# Mutations in a minibinder against ribosomal protein uS10

The starting design is a 64-residue minibinder that lays one strand and one helix against small ribosomal subunit protein uS10 from Leishmaniinae.

Target: MDYPKKNQAAPAEGQTVRLTITSRNAKAVESVTSQLLTRARDEKVTIHGPVRLPTRTLKITTRKTPCGNGTNTWDTFELKIYKRIIDLHAPTEQVKKITSFTMESGVDVSITILDR

Starting design: GEYQQAYFRIEDPEPNIIRFVIEYAREIAIRPHGSEDVTVRYYLEIIDEEKNIAELHMLFRSNN

In silico complex, binder last:
């Protein structure tokens, strides 16, 4: 029985790649995360994750009447930023294949090479 | 049109976070005017270098 050869996938010696998926839209984050996992699975790379990181809630203060000399009228809005990570053990070229698709607008995918 | 001002304090300002804040603030600015024709000016002010805290200041003006 022959075992498959895995030499092409560069055994990730010092090439752990972290995909960070960030968006204001939770459904978009889940969709892009699912697409990345499916593509990574199809490329048969080692996958860790997805990990849901804490949601950042940011408050934005606005003032609607900048030239007014009346009351200080301030509106406060909340912005939630959802974040997920996926760690892949693969060479950079394979990661580029995995991330080569049209992502849903409003989603940011960051690729970081970890030394481990 | 009327101006709107937005202030957002950002801990550990990353380029993508700043972009998300600007995008959201533009949505807020458009809502009262019903149009996407809005000029946005912004700058980043360093609040605390040690704690890596900055404040994004935004000014919106309708072009219509």
């Amino acid at each position: 029985m022959d075992y498959p050869k895995k030499n092409q996938a560069a055994p990730a010696e010092g090439q752990t790649v972290r995909l960070t998926i960030t968006s204001r839209n939770a459904k978009a984050v889940e969709s892009v995360t699912s697409q990345l996992l499916t593509r990574a699975r199809d490329e048969k790379v080692t996958i860790h994750g997805p990990v849901r990181l804490p949601t950042r809630t940011l408050k934005i203060t606005t003032r609607k009447t900048p030239c007014g000399n009346g009351t200080n009228t301030w509106d406060t809005f909340e912005l939630k930023i959802y974040k997920r990570i996926i760690d892949l053990h693969a060479p950079t070229e394979q990661v580029k294949k995995i991330t080569s698709f049209t992502m849903e607008s409003g989603v940011d995918v960051s690729i970081t090479i970890l030394d481990r | 049109g009327e101006y709107q001002q937005a202030y957002f304090r950002i801990e550990d300002p990353e380029p993508n976070i700043i972009r998300f804040v600007i995008e959201y603030a533009r949505e807020i600015a458009i809502r009262p005017h019903g149009s996407e024709d809005v000029t946005v000016r912004y700058y980043l002010e360093i609040i605390d270098e040690e704690k890596n805290i900055a404040e994004l200041h935004m000014l919106f003006r309708s072009n219509n």

The binder's first strand pairs with a target strand, through backbone hydrogen bonds from Q5 and Y7 to target R63 and T61. Its first helix rests I17, F20, Y24 and I28 on the neighboring surface, while R19 and E27 form salt bridges with target D108 and R24.

All structures and binding changes here are computed predictions, not measurements. Each variant is made from and compared with the template, the best design so far.

## F20M

Is F20M a gain-of-affinity mutation? No, predicted affinity is about the same. The helix's phenylalanine touches target T22, S23, R24, I81 and D108. Methionine keeps only the first three contacts, which apparently suffice. F20 stays.

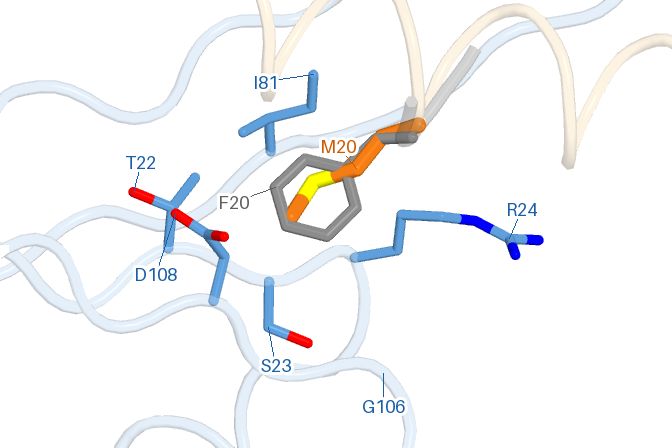
F20M beside target T22, R24, I81 and D108, with the old side chain gray, the new one orange and target residues blue. Throughout, dashed lines are the polar contacts of just the one model drawn; a bond that most other predictions lack is treated as absent in the text.

## Y7L

What would you expect Y7L to do to binding strength? Probably nothing, the prediction says. Leucine gives up packing against target W74 but keeps the backbone hydrogen bond to target T61, suggesting that strand pairing matters more here than the ring. Y7 stays.

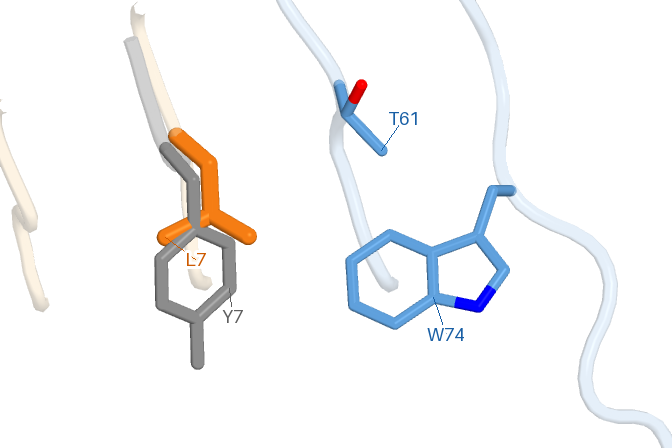
Y7L beside target T61 and W74.

## Y24D

Would Y24D hurt how the binder sticks? Yes, it is predicted to hurt. The helix's tyrosine lies against target R24, I60 and L79. The variant cannot be placed reliably, so its contacts are unknown, but a short, charged aspartate plausibly suits this largely nonpolar patch poorly. Y24 stays.

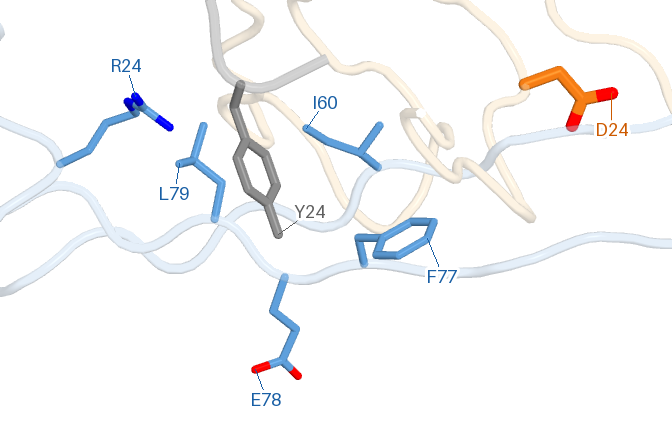
Y24D laid onto the template's pose, near target R24, I60 and L79.

## Q4L and P32K

Any binding penalty from Q4L with P32K? None; the pair brings a large predicted bonus and enters the template. On the strand, Q4 only grazes target R63 and K64, whereas leucine packs against target T62 and K64. In the helix, P32 has no lasting contact, whereas lysine forms a salt bridge with target D75 and lies against target F77. Binder E14 also gains a salt bridge to target K83. Removing proline may steady the helix too, but neither mutation can be credited separately.

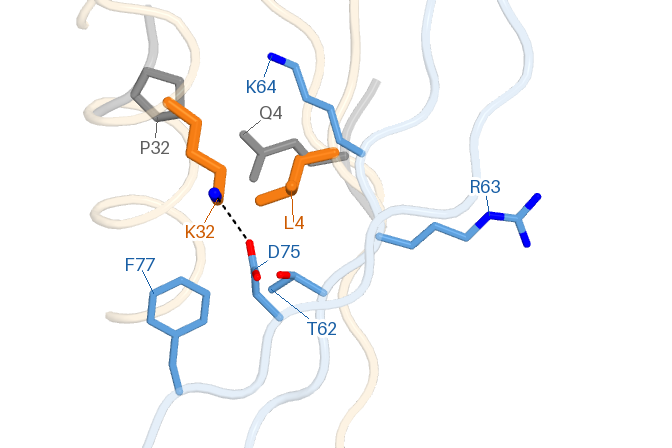
Q4L and P32K with target T62, K64, D75 and F77.

## I17W

Does I17W gain affinity? No, predicted affinity falls sharply. The helix's isoleucine touches target I81; tryptophan also reaches target R56 and L58, but the binder shifts. Although new strand contacts form with target T61 and T62, binder L4 loses its packing and Q5 its backbone bond to target R63. The bulky ring seems to push the strand out of its original pairing. I17 stays.

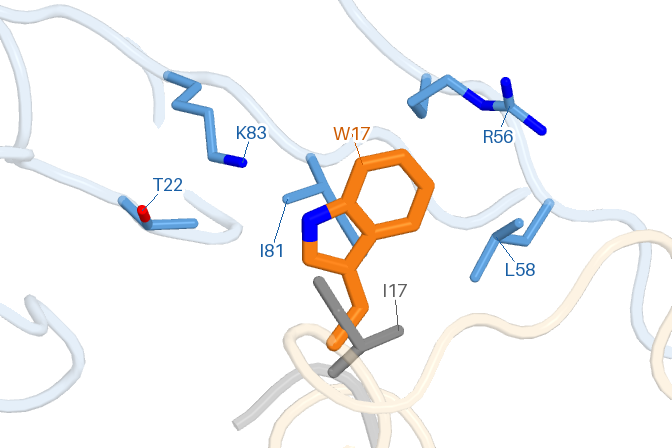
I17W among target R56, L58 and I81.

## H33L

What should H33L do to binding, if anything? It is predicted to strengthen it, and L33 joins the template. Neither residue holds a steady target contact in this comparison, so contacts do not explain the gain. Leucine's greater preference for helices may contribute.

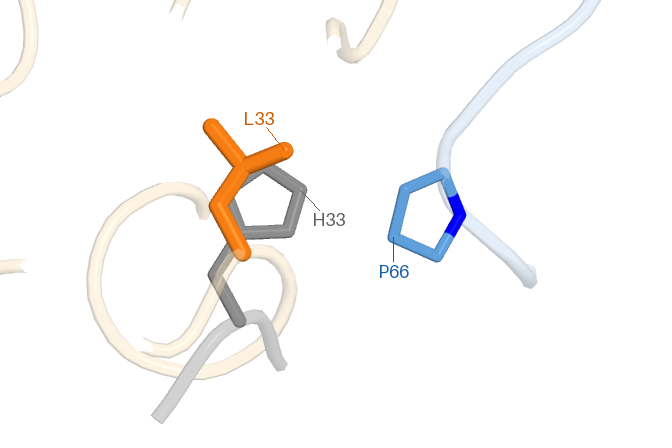
H33L near target P66.

## Y24F

Would Y24F loosen the binder's hold? No, little effect is predicted. Both rings lie against target R24, I60, F77, E78 and L79. Phenylalanine lacks the hydroxyl that bonds to the backbone of target E78, while binder Y7, E11 and K32 pick up contacts. The ring appears to be the useful part. The template keeps Y24.

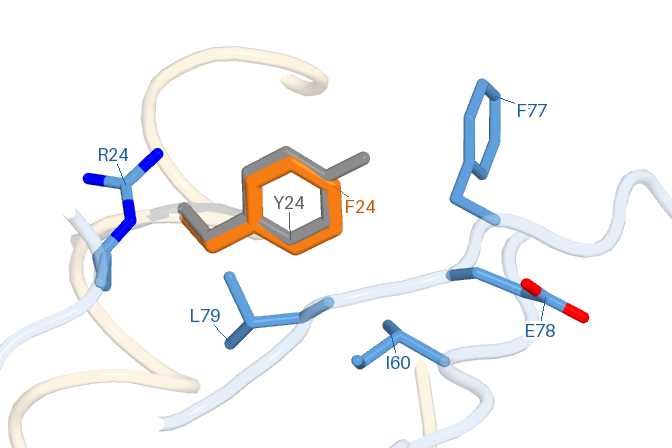
Y24F with target R24, I60, F77, E78 and L79.

## E2Y

Is there a penalty for E2Y? None is predicted, and no bonus either. In the binder's opening loop, glutamate touches target P66 and C67, and tyrosine only the latter. Binder Y7 gains a contact while Q5 and V21 each lose one. E2 stays.

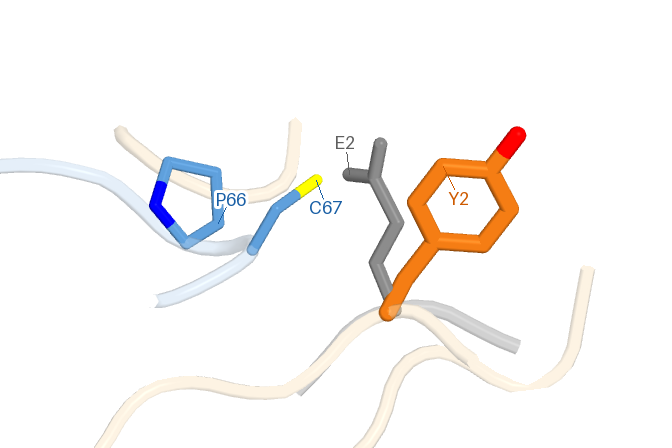
E2Y beside target P66 and C67.

## I28L and L33A

Do I28L and L33A together raise affinity? No, predicted affinity drops steeply, and neither is kept. Residue 28 still touches target F77, and residue 33 has no steady contact before or after. However, binder Y24 loses packing with target E78, and binder K32 with target F77. The helix may sit less snugly, though either mutation could be responsible.

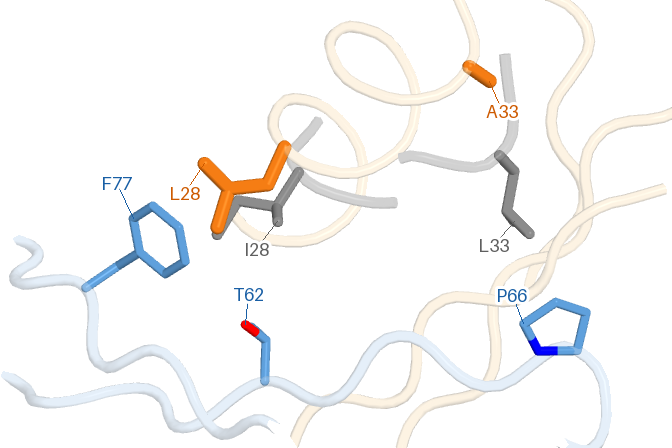
I28L and L33A with target T62, P66 and F77.

## F20W

How would you expect F20W to affect binding? Hardly at all, by prediction. Tryptophan covers the same target residues as phenylalanine, while binder R19 loses its salt bridge to target D108. Taken with F20M, this suggests that the site accepts various large nonpolar side chains. F20 stays.

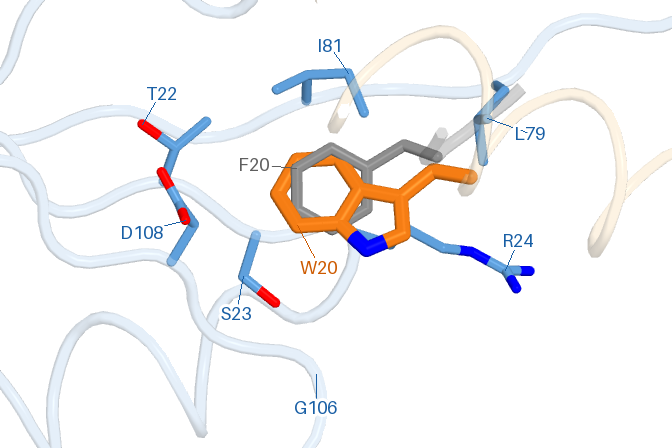
F20W against target T22, S23, R24, I81 and D108.

## Y3F

Would Y3F hurt binding? No, the prediction shows no real effect. At the start of the strand, tyrosine has no stable contact, whereas phenylalanine packs against target C67 and shares a backbone hydrogen bond with it. Binder Y7 also gains packing with target T61. Extra contacts need not improve a design, and Y3 stays.

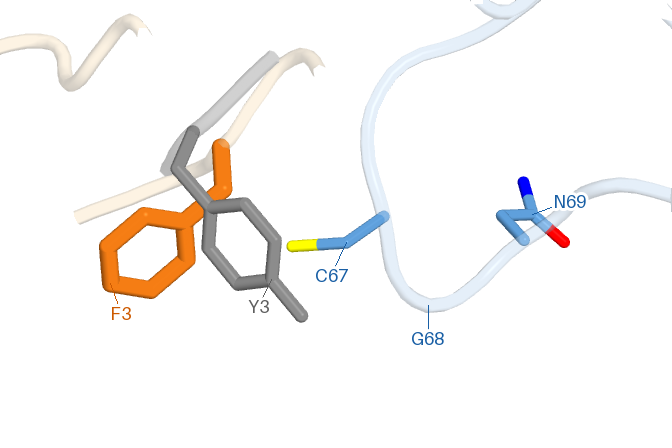
Y3F near target C67, G68 and N69.

## I10E

Any cost to binding from I10E? None; it is a predicted bonus, and E10 enters the template. The strand's isoleucine merely brushes target R56, while glutamate forms a salt bridge with it. Pairing a negative side chain with this positive arginine probably explains the gain.

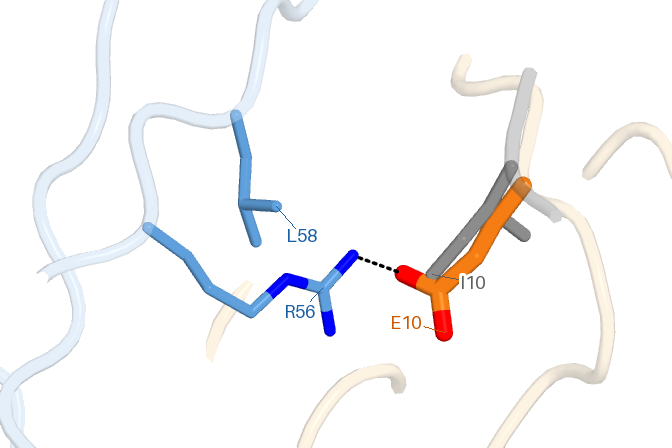
I10E beside target R56 and L58.

## I28Y

Is I28Y an affinity-raising mutation? No, it greatly reduces predicted affinity. Tyrosine keeps isoleucine's contact with target F77, reaches target T62 and hydrogen-bonds to target D75. But binder K32 loses its salt bridge to that aspartate, and binder F8 and Y24 lose packing with target I60 and E78, respectively. The larger ring appears to disrupt its neighbors. I28 stays.

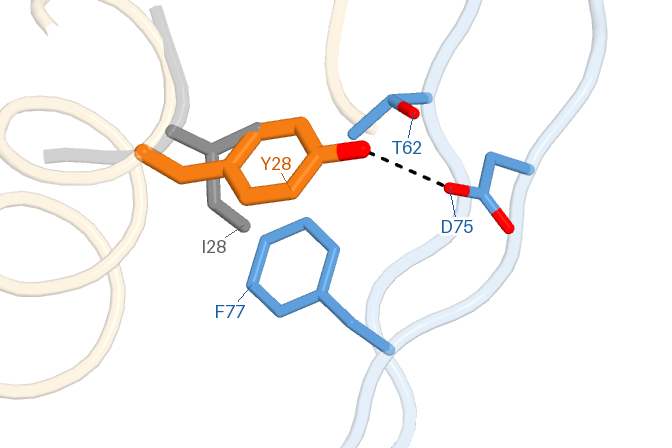
I28Y among target T62, D75 and F77.

## Q5N

What, if anything, should Q5N do to binding strength? Next to nothing is predicted. The shorter asparagine stops packing against target R63 but retains the backbone hydrogen bond, again suggesting that the main chain does the work. Q5 stays.

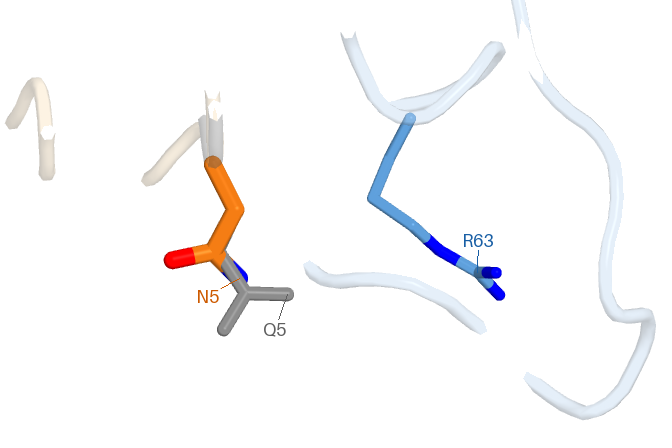
Q5N beside target R63.

## R31L

Would R31L weaken the binder's grip? No, it is predicted to make little difference. The helix's arginine only skims target F77, and leucine makes no lasting contact, so there seems little to lose. R31 stays.

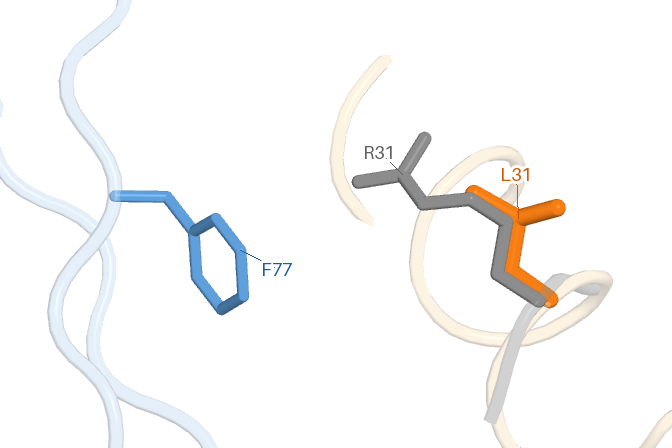
R31L near target F77.

## Y24F with E10 present

Any penalty from Y24F now that the template carries E10? None is computed, nor any bonus. The ring keeps its packing and loses the hydrogen bond to target E78. No new contacts appear elsewhere this time, strengthening the inference that the hydroxyl is dispensable. Y24 stays.

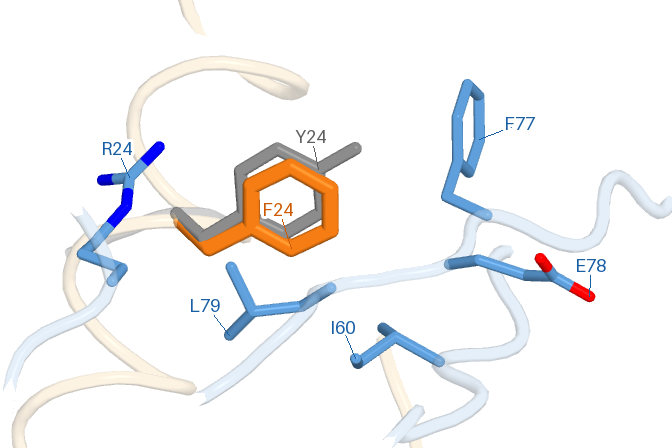
Y24F amid target R24, I60, F77, E78 and L79.

## N16H

Does N16H improve affinity? No, predicted affinity is essentially unchanged. Early in the helix, asparagine touches and hydrogen-bonds to target D108. Histidine trades that bond for added packing against target T22, while binder E14 and I17 lose their contacts with target K83 and I81. These changes may be minor or may cancel. N16 stays.

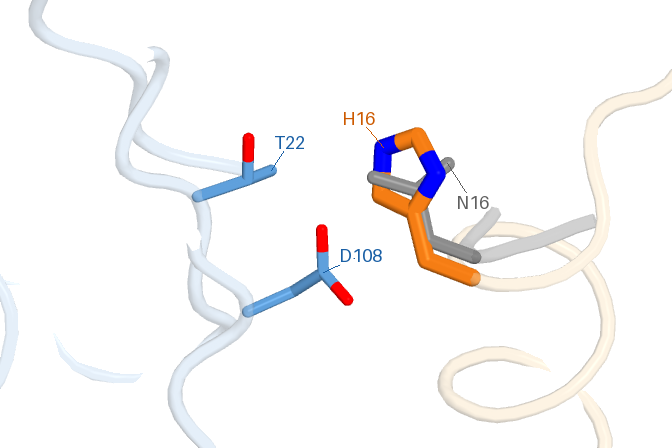
N16H beside target T22 and D108.

## E10Q and F20W

What would you expect from E10Q with F20W? Weaker binding is predicted, so neither is kept. Neutral glutamine loses the salt bridge and scarcely reaches target R56, while tryptophan preserves phenylalanine's contacts. Binder E14 switches its salt bridge from target K83 to target R56. Since F20W alone changes little on an earlier template, the lost charge is the likelier cause.

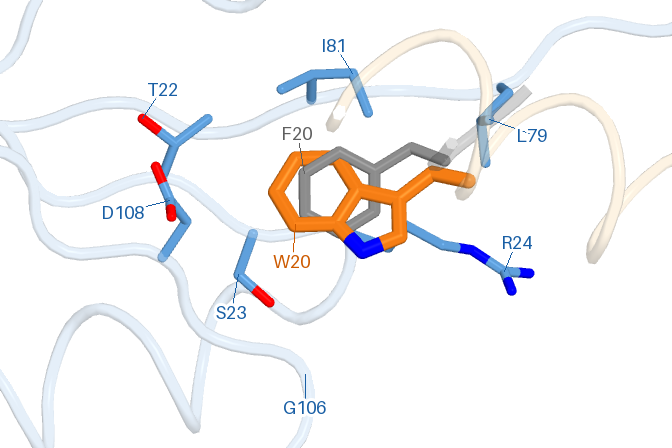
F20W with target T22, S23, R24, I81 and D108.

## L4G and Y7L

Would L4G with Y7L hurt binding? Yes, the pair is predicted to hurt, and the template stands. L4, which now packs against target R63, becomes a glycine with only glancing contacts. Residue 7 keeps its contacts with target T61 and W74. Binder Y3, which meets target C67 in this template, lets go, and binder K32 loses a hydrogen bond to the backbone of target K64. Y7L alone is neutral in the starting design, so flexible glycine may be loosening the strand, though L4G is never tested alone.

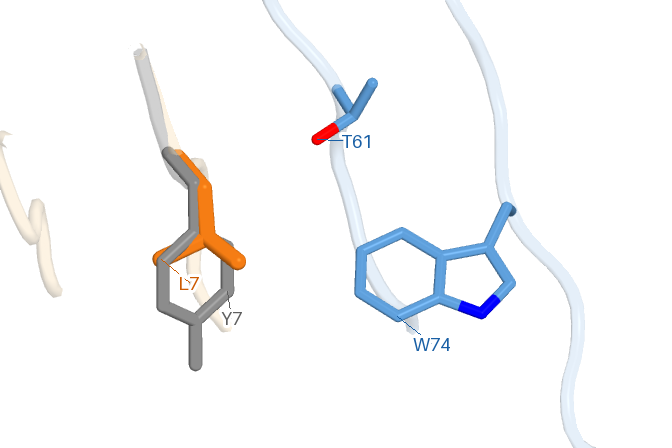
Y7L with target T61 and W74.

## What the target wants

The best design carries Q4L, I10E, P32K and H33L, and is predicted to bind far better than the start, with a confidently modelled interface.

Final design: GEYLQAYFREEDPEPNIIRFVIEYAREIAIRKLGSEDVTVRYYLEIIDEEKNIAELHMLFRSNN

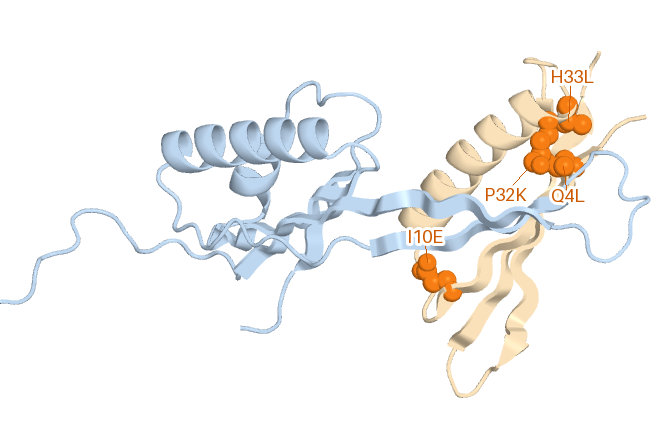
The final complex, with the target pale blue, the binder pale orange and side chains that differ from the start as orange spheres.

The predictions favor a binder strand paired with target T61 and R63 through the backbone of positions 7 and 5, where side chains have some freedom. They favor glutamate at 10, facing target R56. Leucine at 4 and lysine at 32 are favored as a pair, the lysine reaching target D75 and F77. Leucine also suits 33 and touches target P66 in the final model, though the reason for its benefit remains uncertain.

Along the helix, the predictions favor isoleucine at 17 and 28, against target I81 and F77, a large nonpolar residue at 20, and an aromatic ring at 24 over target I60 and L79. They disfavor bulky aromatics at 17 or 28, aspartate at 24, I28L combined with L33A, and probably glycine at 4 or loss of the charge at 10.